Designing a minibinder against MCEE

An arginine projects from a helix of methylmalonyl-CoA epimerase (MCEE), offering a positive charge beside the nonpolar ring of a nearby proline. A 90-residue minibinder approaches this site mainly with its first and fourth helices. All structures and binding effects here come from computer prediction, not from measurement.

Target sequence: MGEETRLRHVAVAVKSIDTALPLWEALGLRLRHTEGVPSEGVRTAHLAAGGAEVELLEPLADDSPVGRFLAKQGPGLHHVALEVPDLSAALDRCSAAGLEPLGGGARDGTEGTRVAFFHPRDTGGVLLELVEPAPKPV

Starting binder: MSEKLLKKAKKQIKKLGKSYYKSEVKDEELADELTDIMMKIVDNFPLEEIVEKYLEDNDEEEFDEFEFDYFLMNVMSDIEKDFEKELKSR

Predicted complex (target, then binder):
């Protein structure tokens, strides 16, 4: 019961957090914080949405991943992140179903997380992120 | 395929490194100093070896923008770790 996949966040690519933020706040979502994520070439805004978040992604450069997304697609849904209790087990189940992540496996995420990404061609059009939270101290 | 990926990756990591602290640090002199340290790490990063290993581990025919973005994020994460080590040594 307690170790289930759950929605962690949806990420929306925007040209500017400052310009995009008023709509989301008017809908009742509270800004928790913003931060730069240089490894992804992006500045993010984290908006509380129940037990999950909406993340607004502003590119740090035009030719960054989000910058290129904006150039091709315009602002819009960039990816969905799901939290899983055991990433290795989740990837094994995906592999048994014929689904392989980008780069063939998991990588380290922020703050002790482990992450894997699935290509939109395999998910019906949405870049999918799986996140395993950091181990808790015993 | 490796030469093309290497050229593209070099271009992208240099651009990201140059702009890394531009929006995060208001003190222009400090931002310039941090950028100089970052670019030294970027310029000495063993990218050719990493590109070759990535291509050995993955199907070259499936290398599109999503595979590239994933690769780029991994490289920048490693550069960030080297940067943090350099700062601690000073």
């Amino acid at each position: 019961m307690g170790e289930e996949t759950r929605l962690r966040h949806v990420a929306v690519a925007v040209k500017s957090i400052d310009t995009a933020l008023p709509l989301w706040e008017a809908l009742g979502l509270r800004l928790r914080h913003t931060e730069g994520v240089p490894s992804e070439g992006v500045r993010t805004a984290h908006l509380a949405a129940g037990g999950a978040e909406v993340e607004l992604l502003e590119p740090l450069a035009d030719d960054s991943p989000v910058g290129r997304f904006l150039a091709k697609q315009g602002p819009g849904l960039h990816h969905v992140a799901l939290e899983v209790p055991d990433l290795s087990a989740a990837l094994d189940r995906c592999s048994a179903a014929g689904l392989e992540p980008l780069g063939g496996g998991a990588r380290d995420g922020t703050e002790g997380t482990r992450v894997a990404f699935f290509h939109p061609r395999d998910t019906g059009g949405v870049l999918l992120e799986l996140v395993e939270p950091a181990p808790k101290p015993v | 395929m490796s030469e093309k990926l290497l050229k593209k990756a070099k271009k992208q990591i240099k651009k990201l490194g140059k702009s890394y602290y531009k929006s995060e640090v208001k003190d222009e002199e400090l931002a310039d100093e941090l950028t100089d340290i970052m670019m030294k790490i970027v310029d000495n990063f063993p990218l050719e070896e990493i590109v070759e290993k990535y291509l050995e581990d993955n199907d070259e025919e499936e290398f599109d923008e999503f595979e590239f973005d994933y690769f780029l994020m991994n490289v920048m994460s490693d550069i960030e770790k080297d940067f943090e080590k350099e700062l601690k040594s000073r």

Each trial mutates the binder and compares it with the reference, the best design so far.

1. How do E67K and L72F, both in helix 4, change affinity? Prediction: they probably lower it greatly. In the reference, binder Glu67 rests against target Leu102, and binder Leu72 only grazes target Ser39. The variant cannot be placed reliably, so its contacts are unknown. Either the reversed charge or the bulkier ring could be responsible.

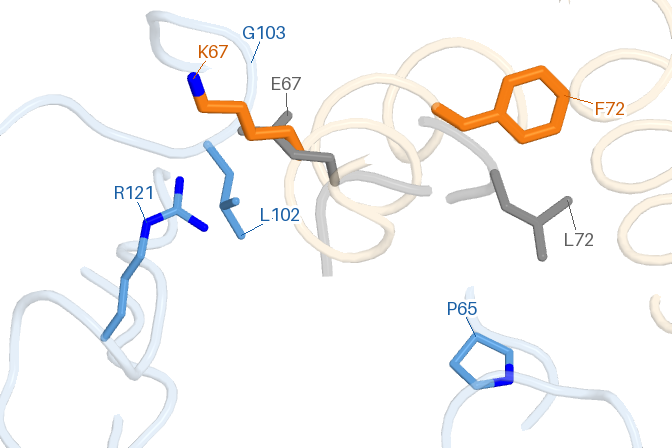
E67K and L72F, overlaid on the earlier design's pose near target Pro65 and Leu102, with old side chains gray, new ones orange and target residues blue. In every panel, a dashed line is a polar contact in that particular model; the text counts only contacts that most of the models share.

2. Does the variant with E67H and D69E outperform the reference? Prediction: no, it underperforms. Binder Asp69, also in helix 4, lies against target Pro65 and forms a salt bridge with target Arg68. Glutamate keeps that charge but reaches farther, while histidine removes the negative charge beside target Leu102. Again the placement is too uncertain to interpret.

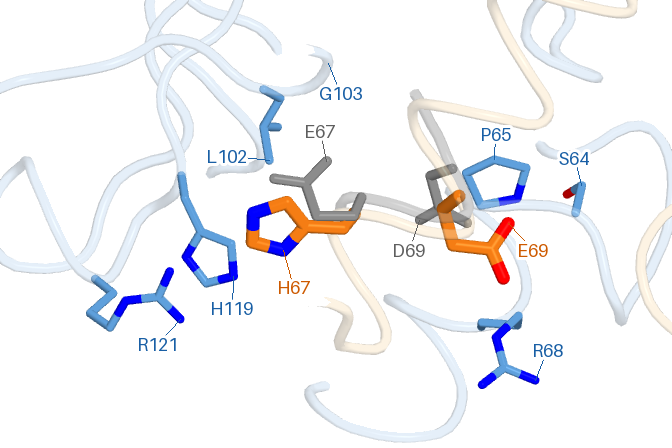
E67H and D69E near target Pro65, Arg68 and Leu102.

3. Is the pairing of Q12A and F66Y beneficial, detrimental or neutral? Prediction: beneficial. In helix 1, Ala12 gives up glutamine's hydrogen bonds to target Asp63 and Arg68, so these appear dispensable. In helix 4, Tyr66 keeps phenylalanine's contacts with target His119 and Pro120 and adds Leu102 and Leu127. The ring may fit more fully, though neither mutation is tested alone. Both enter the reference.

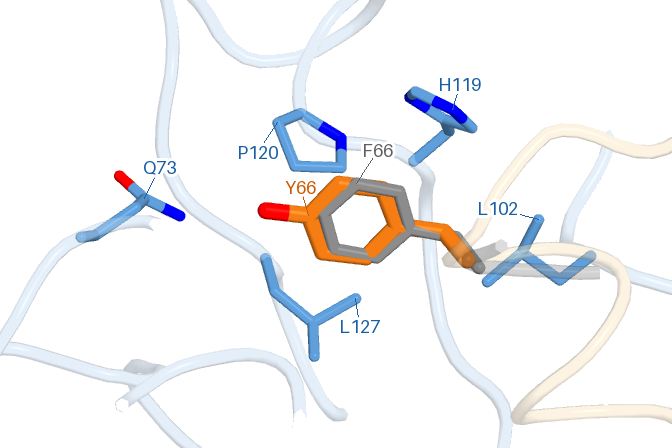
F66Y among target Leu102, His119, Pro120 and Leu127.

4. What would you expect from K15S in helix 1? Prediction: stronger binding, probably. Binder Lys15 leans on target Asp63, whereas serine just brushes Ala61 and Asp63. Binder Lys11 now forms a salt bridge with that aspartate. A small polar side chain may let the helix settle better against this target loop. The mutation is kept.

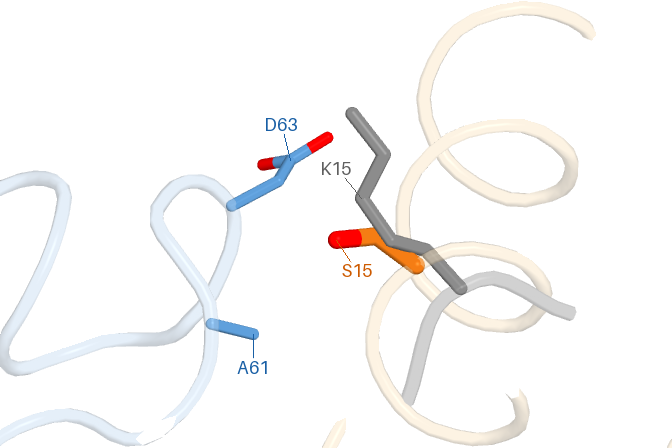
K15S beside target Ala61 and Asp63.

5. Would adopting L16M and E65D improve on the reference? Prediction: yes, an improvement. In helix 1, Leu16 touches target Ser64, and the longer, flexible methionine also reaches Glu40 and Pro65. In helix 4, Asp65 keeps glutamate's salt bridge with target Lys72 and adds one with Arg68. Binder Tyr66 also gains a hydrogen bond to target Gln73. Better packing, better charge pairing or both may help, and both mutations are carried forward.

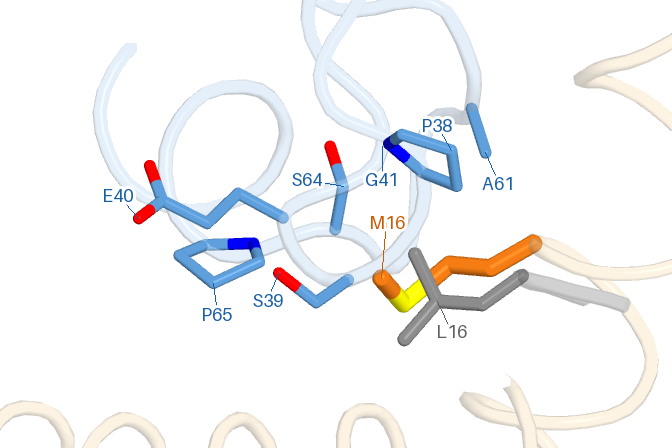
L16M near target Glu40, Ser64 and Pro65.

6. If D64G and F68I were the only differences, would binding remain the same? Prediction: no, it would fall sharply. Binder Asp64, in the loop before helix 4, hydrogen-bonds to target His119 and pairs with Arg121; glycine holds neither. Binder Ile68 scarcely reaches target Arg68, which phenylalanine lies against. Neighboring contacts with target Pro65 and Gln73 also disappear, suggesting a wider loosening.

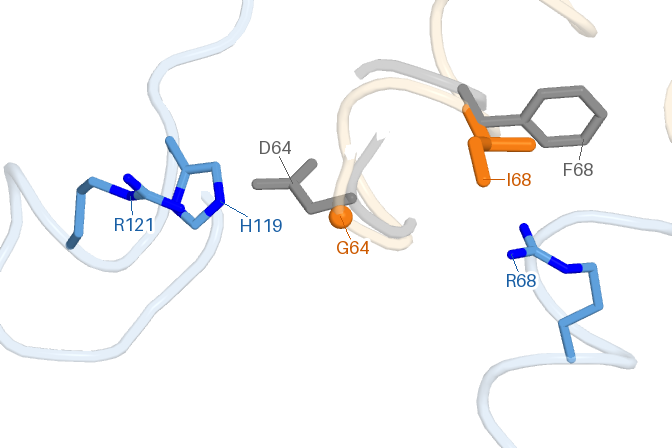
D64G and F68I with target Arg68, His119 and Arg121.

7. How do D69G and Y70N affect affinity? Prediction: they probably reduce it greatly. Glycine removes the carboxylate that pairs with target Arg68 and tends to destabilize helices. Asparagine replaces the helix 4 ring that covers target Leu102, Gly103, Arg107 and Phe117. No dependable binding arrangement emerges, and either loss might explain that.

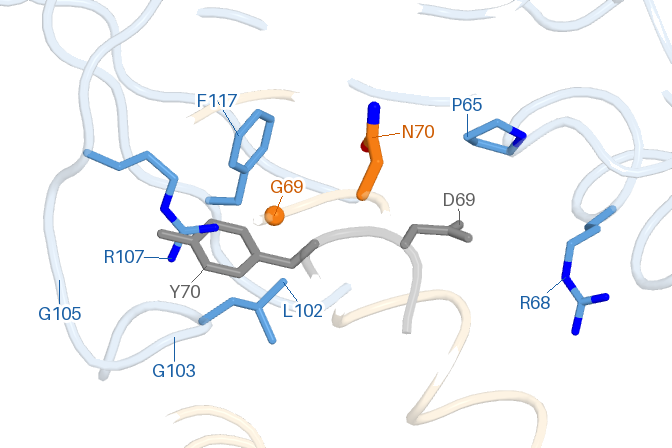
D69G and Y70N near target Arg68, Leu102, Arg107 and Phe117.

8. Does the variant with Y66F and D69S bind better than the reference? Prediction: no, it binds less well. Binder Phe66 still meets target His119, Pro120 and Leu127 but lacks the hydroxyl that bonds to Gln73. Binder Ser69 stays against target Pro65 but loses the salt bridge with Arg68. The packing at both positions survives, so the missing polar interactions are the likely cost.

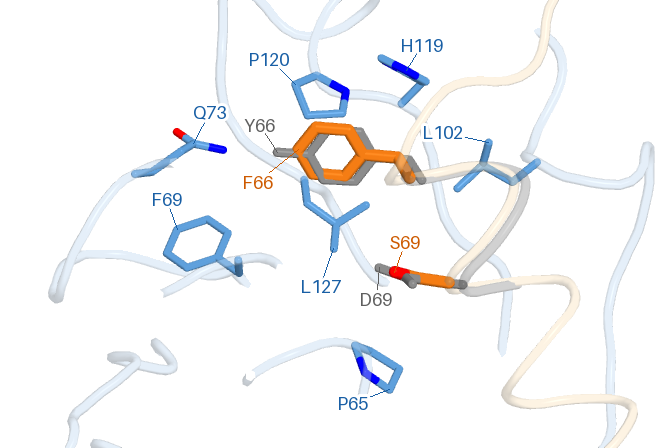
Y66F and D69S near target Pro65, Gln73, His119 and Pro120.

9. Which label suits S15V: beneficial, detrimental or neutral? Prediction: detrimental. Both side chains touch target Asp63, but valine puts a branched, nonpolar group beside its charge. Binder Lys11 loses its packing against Asp63, and binder Asp65 loses its bridge to target Arg68. Since serine also outdoes lysine, this position seems to favor something both small and polar.

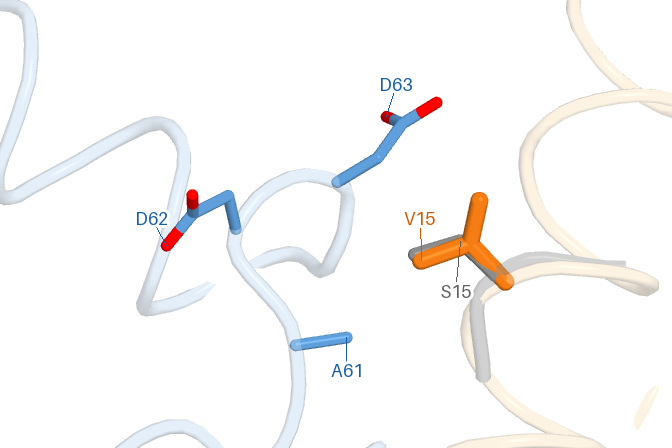
S15V beside target Ala61, Asp62 and Asp63.

10. What should follow from S19G and S23M in helix 1? Prediction: weaker binding, most likely. Binder Ser19 hydrogen-bonds to the backbone of target Leu60 and touches Ala61, while glycine only skims Leu60. Binder Met23 meets Leu60 more fully than serine does, but binder Glu24 loses its own contact there. The added nonpolar contact apparently fails to offset the losses.

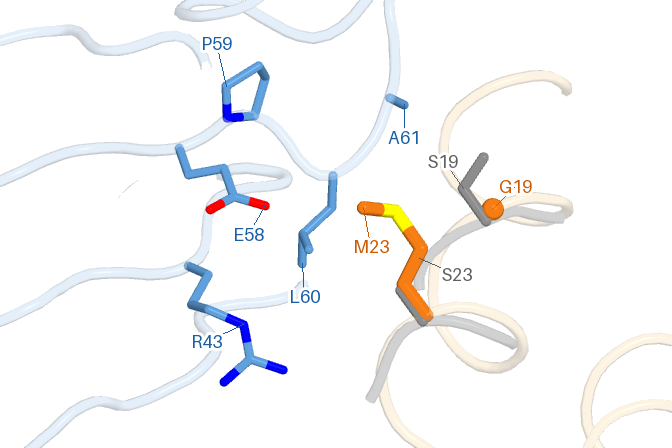
S19G and S23M near target Arg43, Leu60 and Ala61.

11. Would switching to M73I and E80I, both in helix 4, be an improvement? Prediction: yes. Binder Ile73 keeps methionine's contact with target Glu40 and trades Phe117 for Pro65. Binder Ile80 keeps glutamate's contact with target Pro38 and adds Ser39. Compact nonpolar side chains plausibly suit these proline surfaces, even though binder Tyr66 loses its bond to target Gln73 and binder Tyr70 leaves target Phe117. Both mutations join the reference.

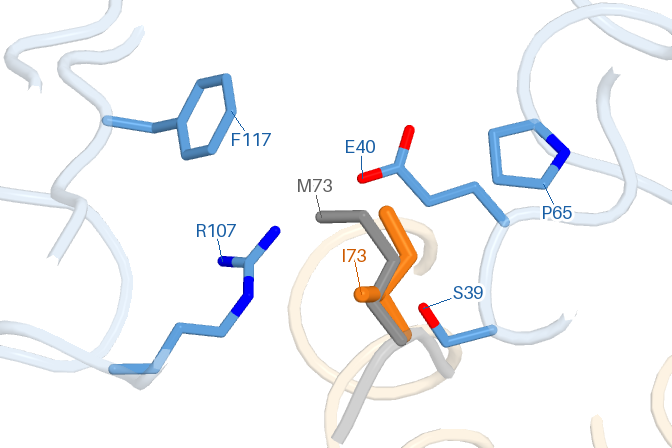
M73I among target Glu40, Pro65 and Phe117.

12. With N74E as the only difference, would binding stay the same? Prediction: yes, about the same. This helix 4 position has only marginal contact with target Arg107, before and after. An opposite charge might seem attractive, but no salt bridge forms, and binder Glu67 slips off target Leu102. The reference keeps asparagine.

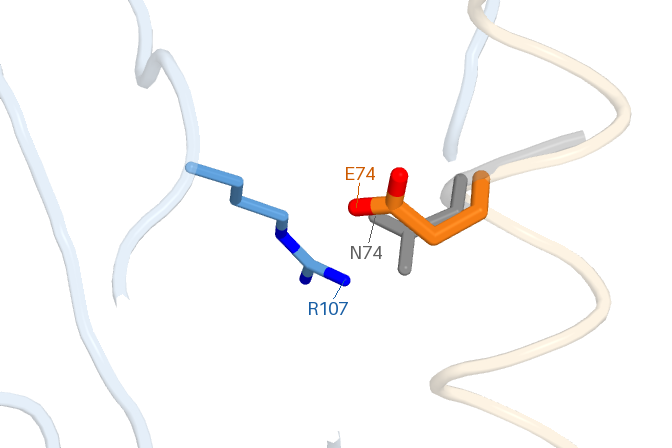
N74E near target Arg107.

13. What do S19V and M76Y do to affinity? Prediction: they probably lower it. Binder Val19 touches target Leu60 but cannot make serine's hydrogen bond to its backbone. In helix 4, Tyr76 meets target Ser39 just as methionine does. Helix 1 gains some contacts, yet binder Tyr20 loses its bond to target Gly36 and binder Met16 leaves target Pro65, suggesting a less favorable seating.

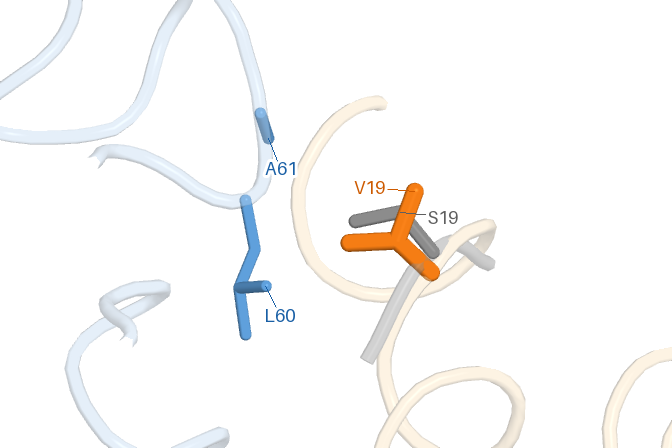
S19V beside target Leu60 and Ala61.

14. Does the variant with S15W and Y20W outperform the reference? Prediction: no, it falls short. Binder Tyr20 hydrogen-bonds to the backbone of target Gly36 and spreads across Val37, Pro38 and Leu60, whereas tryptophan retains only a glancing contact with Leu60. Binder Trp15 hardly reaches target Ala61 and Asp63. The larger rings make less contact, perhaps because they fit poorly along helix 1.

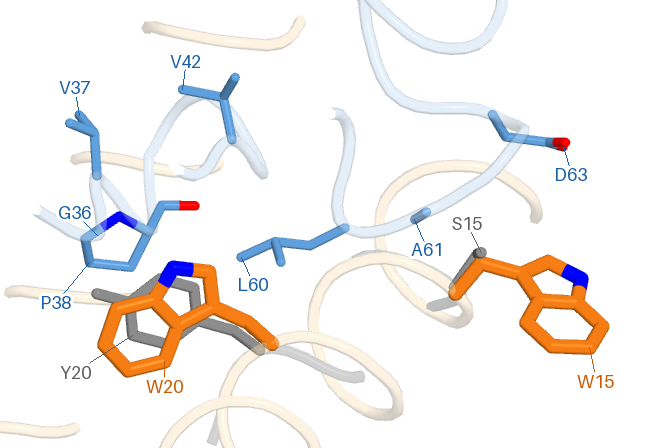
S15W and Y20W near target Gly36, Pro38, Leu60 and Asp63.

15. Are E24D and D69E together beneficial, detrimental or neutral? Prediction: strongly detrimental. Shortening binder Glu24 in helix 1 removes its salt bridge with target Arg43 and its contact with Leu60. Lengthening binder Asp69 keeps target Pro65 but exchanges the Arg68 bridge for a hydrogen bond to His78. Binder Tyr20 also loses its bond to target Gly36. Both charges are preserved, so reach appears to matter.

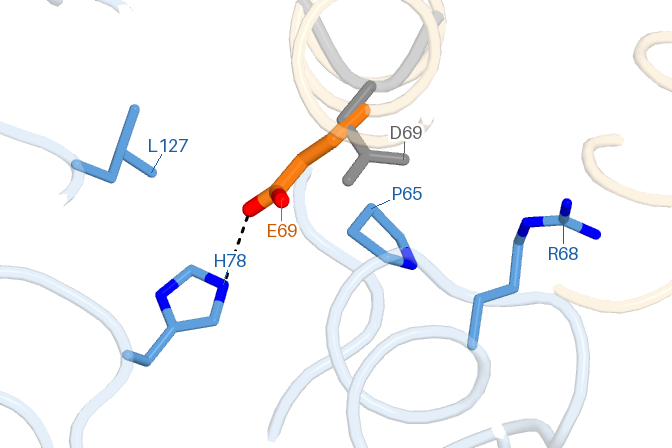
D69E near target Pro65, Arg68 and His78.

16. What would you expect from N74R and I80L? Prediction: weaker binding, probably. Binder Arg74 only brushes target Gly103 and Arg107, bringing like charges near each other. Binder Leu80 meets target Pro38 and Ser39, as isoleucine does. Charge repulsion or the loss of binder Tyr20's bond to target Gly36 may contribute, but the contacts do not settle the cause.

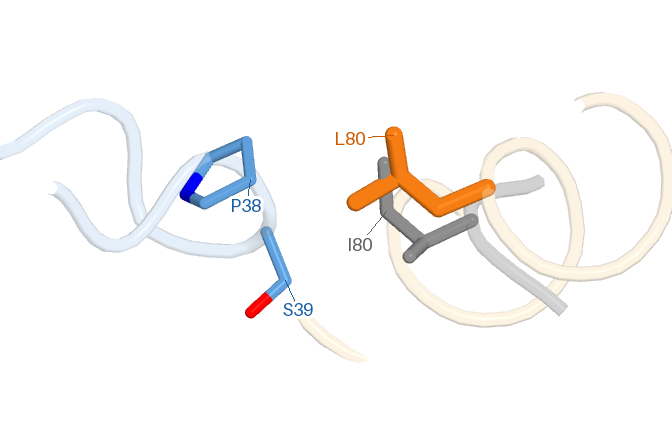
I80L beside target Pro38 and Ser39.

17. Would adopting L72I improve on the reference? Prediction: no, it is roughly a lateral change. Binder Leu72 rests against target Pro65, while isoleucine, branched closer to the backbone, makes no lasting contact. That contact seems to contribute little, and leucine stays.

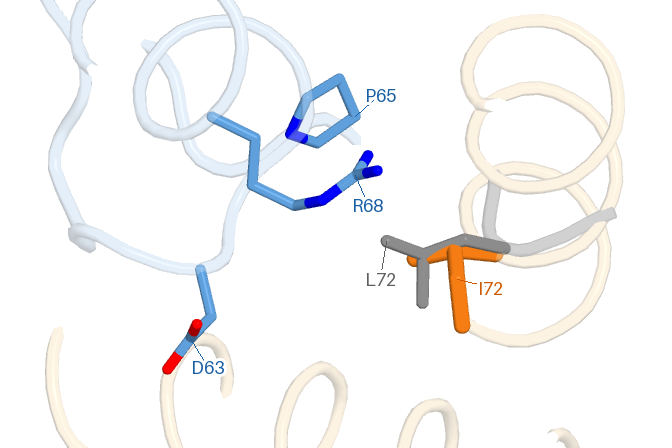
L72I near target Asp63, Pro65 and Arg68.

The best design is the reference from trial 11, carrying Q12A, K15S, L16M, E65D, F66Y, M73I and E80I. It is predicted to bind far better than the start, with a confidently modelled interface.

Final binder: MSEKLLKKAKKAIKSMGKSYYKSEVKDEELADELTDIMMKIVDNFPLEEIVEKYLEDNDEEEFDDYEFDYFLINVMSDIIKDFEKELKSR

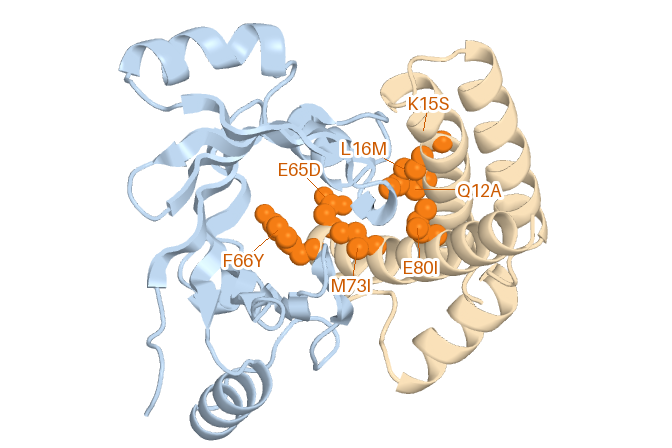
The final complex, with the target pale blue, the binder pale orange and side chains that differ from the start as orange spheres.

What does this target want? The predictions favor acidic binder side chains of suitable reach: Glu24 for target Arg43, Asp64 for His119 and Arg121, Asp65 for Arg68 and Lys72, and Asp69 for Arg68. They favor binder tyrosines at 20, 66 and 70, covering the target surfaces around Pro38, Pro120 and Leu102 respectively, with Phe68 against target Arg68. Nonpolar binder Met16, Ile73 and Ile80 suit the target's Pro65 and Pro38, while small polar serines at 15 and 19 suit its loop from Leu60 to Asp63.

Because most mutations come in pairs, individual credit is uncertain. Still, the predictions argue against bulky or nonpolar residues at binder positions 15 and 19, tryptophan at 20, replacing Glu67 or Asp69, and stripping away the acids and rings that carry the interface, even by swapping one acid for the other at 24 or 69.